# Designing a minibinder against precorrin-2 dehydrogenase

The target is precorrin-2 dehydrogenase from Eubacterium, an enzyme of tetrapyrrole biosynthesis. The site is a mostly helical surface where small and hydrophobic side chains lie among charged ones.

Target sequence, possibly one domain of the protein: MEKEQRYFPFFVDISEYRVLVVGAGIIALRRTSALLRFGTRVTVVAPDIRAEFQALQAQYGQEYVCLQQKKFTPGMTTGYDIVLAATDSPETDHSIWEECKKHGIRVSVASDQTLCDFRFPALIEKDNIVVGVTSNDSDHRNVREISARIRETLGTENRNIDRAEKQDSKESEYQRKEMSAGRTGSEEKNQ

Starting binder, 65 residues: DEYDELSEAEQQEMKEYAEQLLEMLKQNPGMTPMKALIQMAKEKNLNSEEVIALYQNLQALIKQQ

The two are predicted to dock like this:
């Protein structure tokens, strides 16, 4: 019988972190996308990697997005601050988790939230503000619905900012700050 | 609960940008879709979620050709 977990929302500066993402499906893609916006170096390992990862690599550069088209093997977690196990195999995800636990590496398991050392929240970002949304396990409040309501409110503001951005450079300061990695231009690939 | 998704308005905007990219590619046959996409991402200051959506919309339009 699982015990309920309570997730406290610490905000952690992860801009110097190295993260291993095992798996390259839609969950892995969205988590990689989020990590890159926070300046994190991400290595993705999977036998098949969605083409969108190449767009992220072109945007952020090969130093920040390292794509390794191969299967996970034991020992690959060495040297990472965080591992995200998001494969299509619960058994593989579990073995990644066991390796991380033995070596004291923080791990998130997409297929089993009870194994996660932390919760990867729904993220909303606006004007240097970060909103993270998650729930406790026993009351599966509609995190997706609540997040969507928050995003709609801020999305209306974001849409107005997009129009102002065409006429006013004030938005560029926030965009420049969120693009602090500045790497998208240094490792462009011709497609 | 670990879900980042563009609003409907942002999704529509990326669709409109993808249509502009397709027209640019038709007018510049030597330009690759990835080069055009990254150029627009820089011009519009797109974040990672917007780049993913832009790529997906552009690929869908290219396949319709």

The binder sets its second and third helices against target helices that carry L29, S33, R37, A55 and Q59, while its N-terminal loop reaches toward the target's R30 and R151. All structures and binding effects here are model predictions, and experiments might disagree. Each round mutates the working design, the best binder so far, and is judged against it.

Round 1. Grafting N45K and E50Q onto the starting binder is predicted to improve its grip. Neither position, one in a loop and one in helix 3, holds a steady target contact before or after. The binder shifts and its Y3 leaves the target's R30, so the contacts do not explain the gain. Both mutations enter the working design.

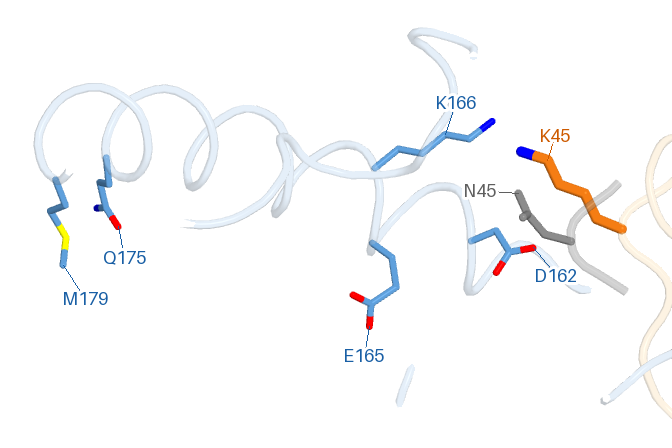
N45K with target residues D162, E165 and K166; in the close-ups, old side chains are gray, new ones orange and target residues blue. Here and below, any dashes link polar atoms that lie close in one sampled model; the discussion ignores those that don't recur across predictions.

Round 2. For the E2A, Y55F variant, predicted affinity rises. In the N-terminal loop, E2 only grazes the target's I26 and R144, whereas A2 settles against R144 as the binder shifts. In helix 3, F55 keeps the tyrosine's contacts with target A51, E52 and A55, suggesting that this largely nonpolar patch needs no hydroxyl. Either mutation could be responsible, and both are kept.

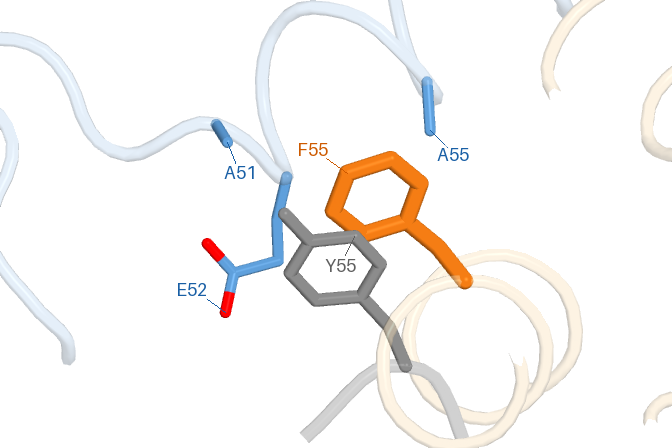
Y55F with target residues A51, E52 and A55.

Round 3. The Y3W, V51A form of the binder is predicted to grip far less tightly. In the working design, Y3 is back against the target's R30, and V51 in helix 3 meets target A55 and Q59. The variant cannot be placed reliably. A bulkier ring may fit poorly, or alanine may leave a gap between the helices. Both mutations are dropped.

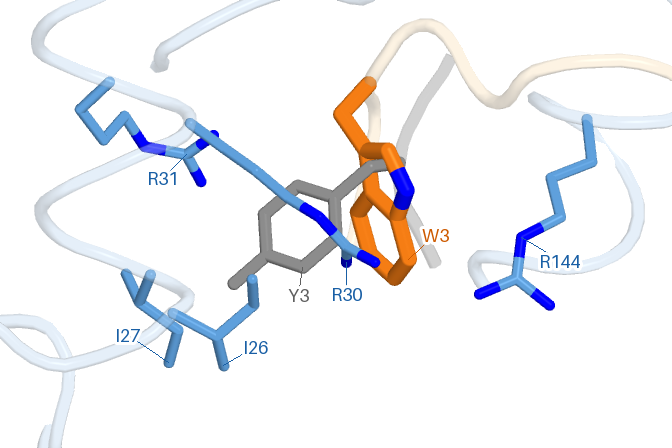
Y3W with target residues I26, R30 and R144.

Round 4. Carrying E49D and F55E, the modelled complex appears far less stable, and the pair is discarded. E49, in helix 3, forms salt bridges with the target's R30 and R37 and a hydrogen bond with its S33. Aspartate has less reach, while glutamate at 55 would trade a ring for a negative charge near target E52. These are only plausible causes, since the variant's placement is uncertain.

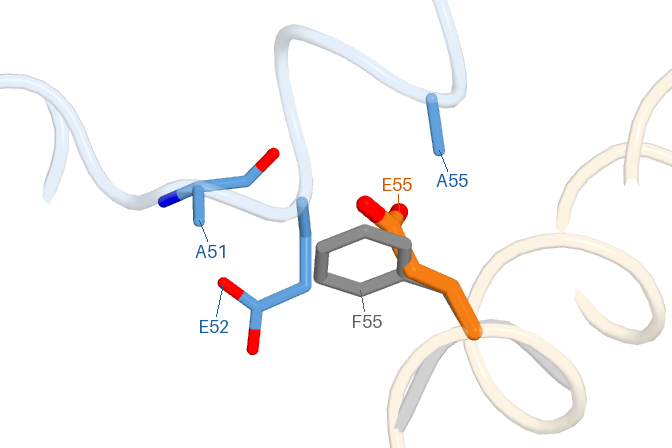
F55E, overlaid on the earlier design's pose, with target residues A51, E52 and A55.

Round 5. The E49P, Q56L variant is expected to lose much of its affinity. P49 touches the target's R37 but gives up the glutamate's salt bridges and hydrogen bond. L56, also in helix 3, still touches target E52 but lacks glutamine's hydrogen bond to it. The binder shifts, its A2 and V51 losing target R144 and A55 respectively. A new salt bridge from binder E5 to target R37 apparently cannot compensate, and the working design stays.

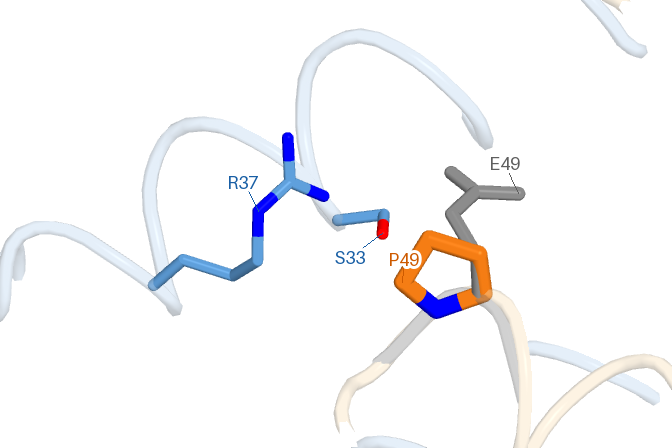
E49P with target residues S33 and R37, the old binder overlaid on the new pose.

Round 6. The I52A, Q56R variant is predicted to bind far more weakly. I52, in helix 3, rests against the target's L29 and L56, a hydrophobic contact that alanine would largely give up. Arginine could in principle pair with target E52 in place of glutamine's hydrogen bond, but no dependable binding arrangement emerges. Neither mutation is kept.

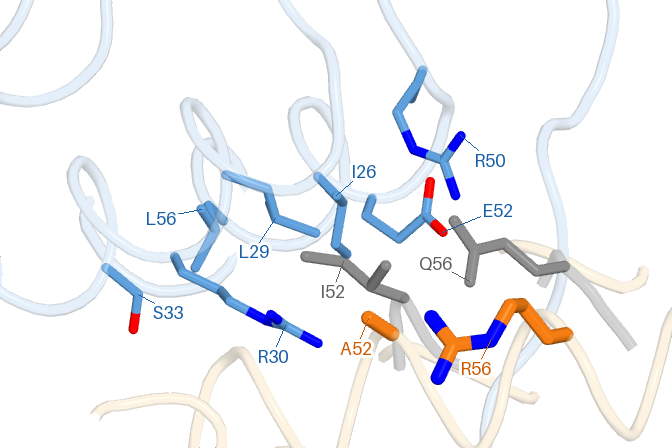
I52A and Q56R with target residues L29, E52 and L56.

Round 7. Adding S48E and E49Y greatly loosens the predicted grip. S48, in helix 3, nestles among the target's S33, R37 and Y60, hydrogen bonding to R37 and to both the backbone and side chain of S33. Glutamate is probably too large there, and tyrosine cannot replace E49's salt bridges. The variant finds no clear placement and is set aside.

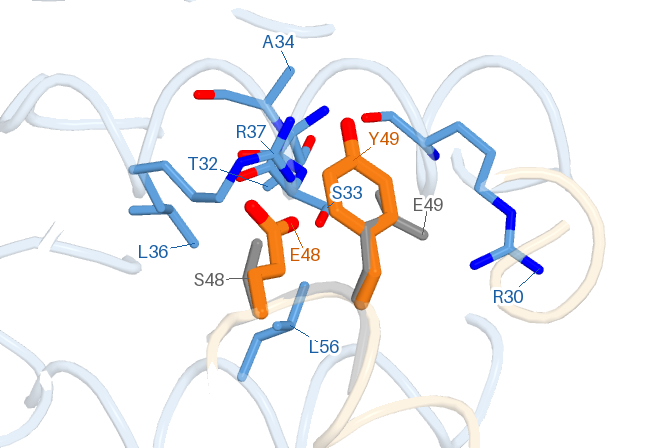
S48E and E49Y, overlaid on the earlier design's pose, with target residues R30, S33 and R37.

Round 8. With I38T and K45I, predicted affinity falls. I38, in helix 2, touches the target's A58 and Q59, while the smaller, more polar threonine retains only A58. Position 45 still has no steady contact. As the binder shifts, its A2 leaves target R144 and its S48 sits less snugly against target R37. Looser packing may explain the decline, and the working design is unchanged.

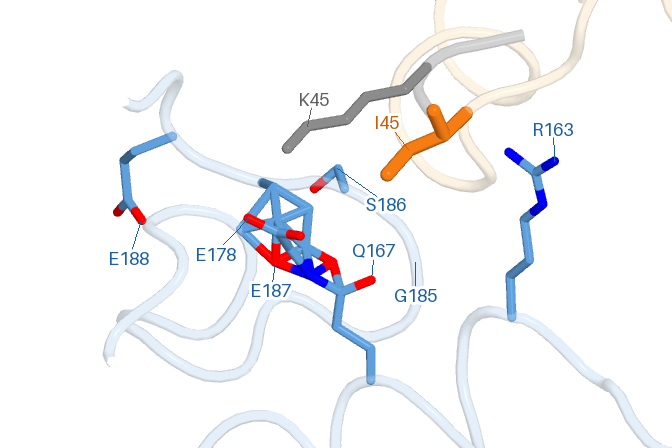
K45I with target residues R163, Q167 and E178.

Round 9. The E49D, I52M form is predicted to hold the target far less tightly. D49 still bonds with the target's S33 and R37 but loses the salt bridge to R30. M52 keeps target L29 and L56 and adds S33, yet the binder moves and its V51 loses target A55. Preserving charge and hydrophobicity seems insufficient when length and shape change. The pair is dropped.

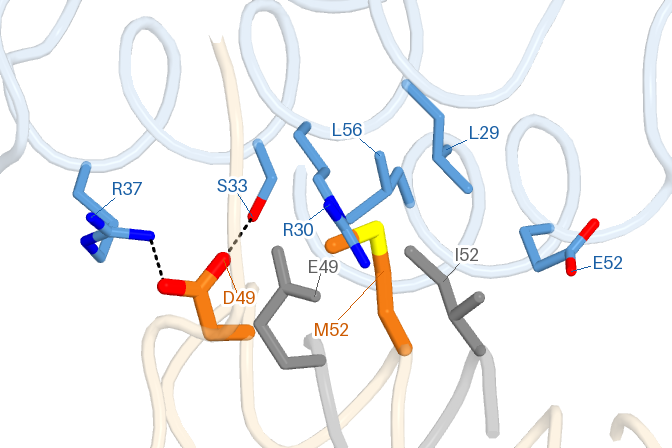
I52M and E49D with target residues L29, R30, S33, R37 and L56.

Round 10. With N47D, E49H and I52Y, the complex appears far less stable in the prediction. The loop residue N47 only brushes the target's R37 and Q59. Aspartate there might attract R37, but histidine removes the negative charge at 49, and tyrosine may crowd the target leucines beside I52. The variant's position is unresolved, and none of the mutations is retained.

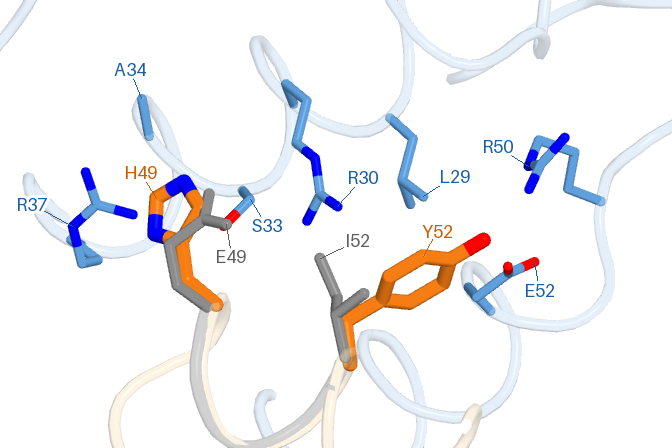
I52Y and E49H, overlaid on the earlier design's pose, with target residues L29, R30 and R37.

Round 11. The I38L, S48A, Q56H variant is expected to lose affinity sharply. Leucine reshapes the side chain facing target A58 and Q59, and histidine alters the hydrogen bond partner of target E52. Alanine should fit where S48 does but lacks its hydroxyl, so small size may not be enough. With no reliable placement, the causes cannot be separated, and the working design stands.

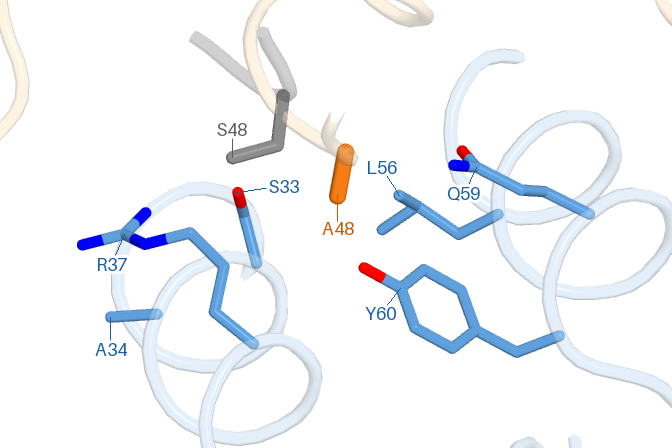
S48A with target residues S33, R37 and Y60.

Round 12. The Y3W, S48Y variant is predicted to show much weaker binding. Tryptophan again replaces the tyrosine beside the target's R30, and a large ring takes the serine's place among target S33, R37 and Y60. Crowding is a likely problem, although the variant cannot be positioned well enough to tell. It is discarded.

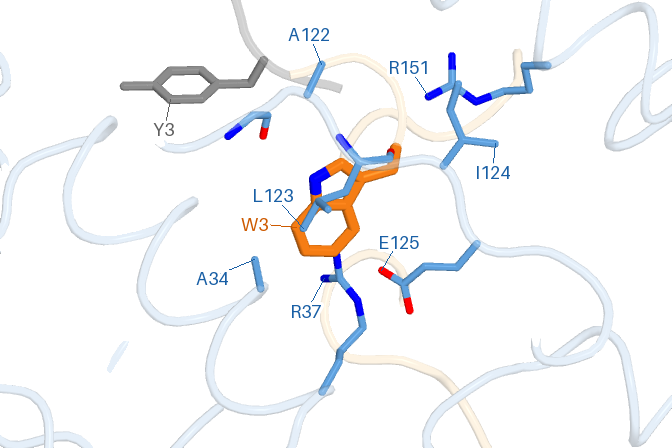
Y3W, overlaid on the earlier design's pose, with target residues R37, L123 and R151.

Round 13. Introducing Y3T, D4S and Q50S strengthens the predicted grip. Where Y3 simply leans on the target's R30, T3 touches both I26 and R30 and hydrogen bonds to R30 through its backbone and side chain. S4 gives up D4's salt bridge with target R151 and only skims R30, while position 50 remains without steady contact. The binder shifts and its A2 leaves target R144, but its D1 gains a salt bridge with target R30, and its E5 pairs with target R37 and rests against R151. The loop seems better seated, though no single mutation can be credited. All three join the working design.

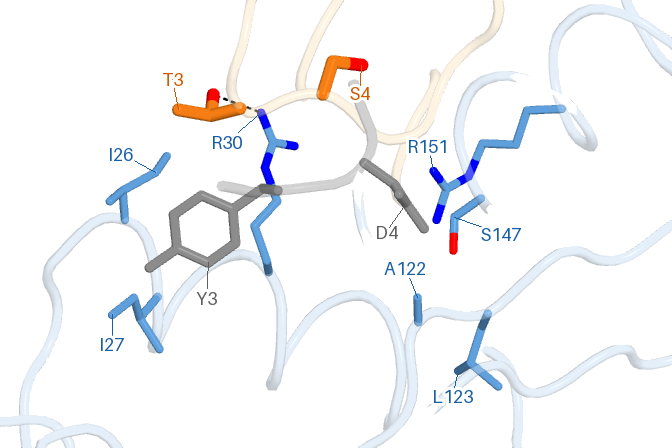
Y3T and D4S with target residues I26, R30 and R151.

Round 14. For the N47T, V51W variant, computed affinity drops steeply. N47 now lies against the target's R37, and V51 against its A55 and Q59. Threonine may change the loop's shape, and tryptophan is probably too bulky between the helices. Since alanine at 51 also came with a large loss, valine may be about the size that fits. The variant has no trustworthy placement and is dropped.

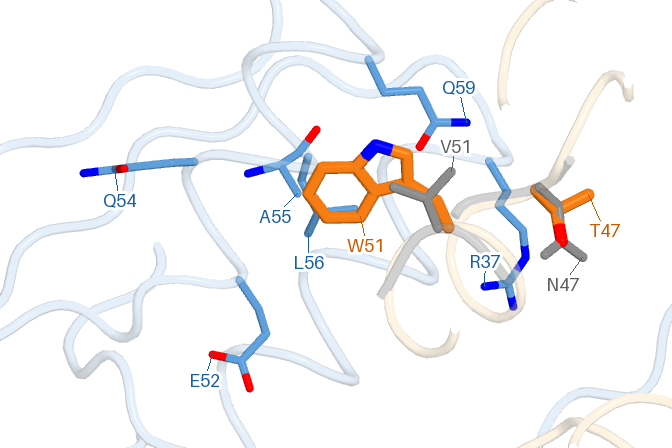
V51W and N47T, overlaid on the earlier design's pose, with target residues R37, A55 and Q59.

Round 15. The T3Q, L46H, V51F form is predicted to grip far less tightly, and its placement is uncertain. Glutamine may not reproduce threonine's compact fit against target I26 and R30. The loop residue L46 bonds to target Q59 through its backbone, so histidine could disturb that bond only indirectly. Phenylalanine again puts bulk at 51. The working design is kept.

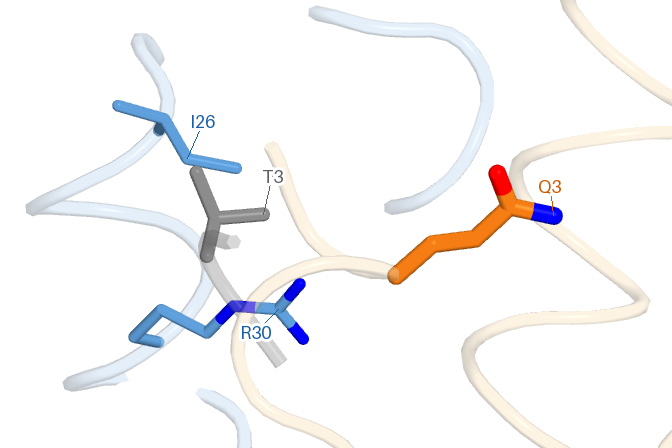
T3Q, overlaid on the earlier design's pose, with target residues I26 and R30.

Round 16. Carrying S7K and I52W, the modelled complex looks far less stable. The loop residue S7 touches the target's E152, which lysine might attract. However, I52 now fits among target L29, E52 and L56, where tryptophan may lack room. No convincing arrangement appears, and neither mutation is adopted.

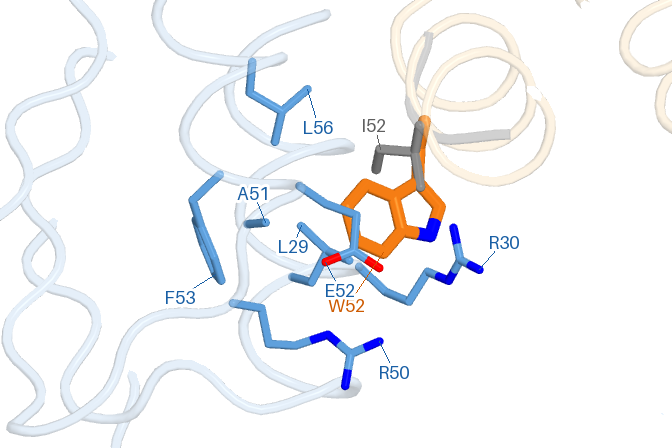
I52W, overlaid on the earlier design's pose, with target residues L29, E52 and L56.

The best design overall comes from round 13 and differs from the start by E2A, Y3T, D4S, N45K, E50S and Y55F. It is predicted to bind far better than the starting binder, with a confidently modelled interface.

Final binder: DATSELSEAEQQEMKEYAEQLLEMLKQNPGMTPMKALIQMAKEKKLNSESVIALFQNLQALIKQQ

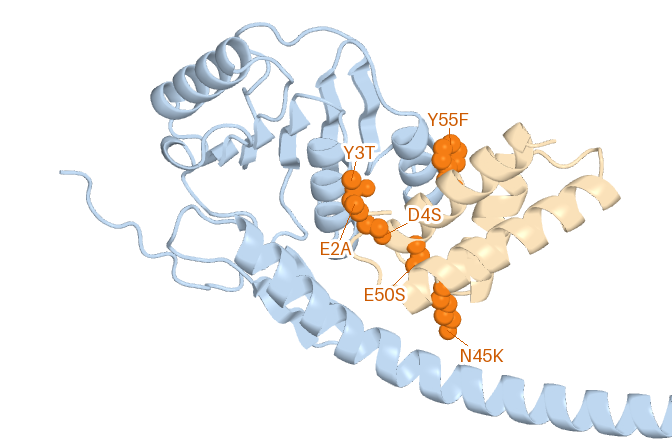
The final complex, with the target pale blue, the binder pale orange and side chains that differ from the start as orange spheres.

What does this target want? Mutations always came in groups, so preferences at single positions are inferences. The predictions favor an interface centered on binder helix 3: a small hydroxyl at 48 for target S33 and R37, and a glutamate at 49 long enough to reach both R30 and R37. They favor branched hydrophobics beside these, with V51 against target A55 and Q59 and I52 against L29 and L56. An aromatic ring at 55 covers target A51, E52 and A55, and glutamine at 56 hydrogen bonds to target E52.

Around that core, binder M34 and I38 supply nonpolar contact near target A58. At the N-terminus, the predictions favor a compact threonine at 3, with acidic D1, E5 and E13 pairing with target R30, R37 and R159 respectively. They argue against large rings at binder positions 48, 51 and 52, shrinking 51 or 52, shortening or neutralizing 49, and placing a negative charge at 55.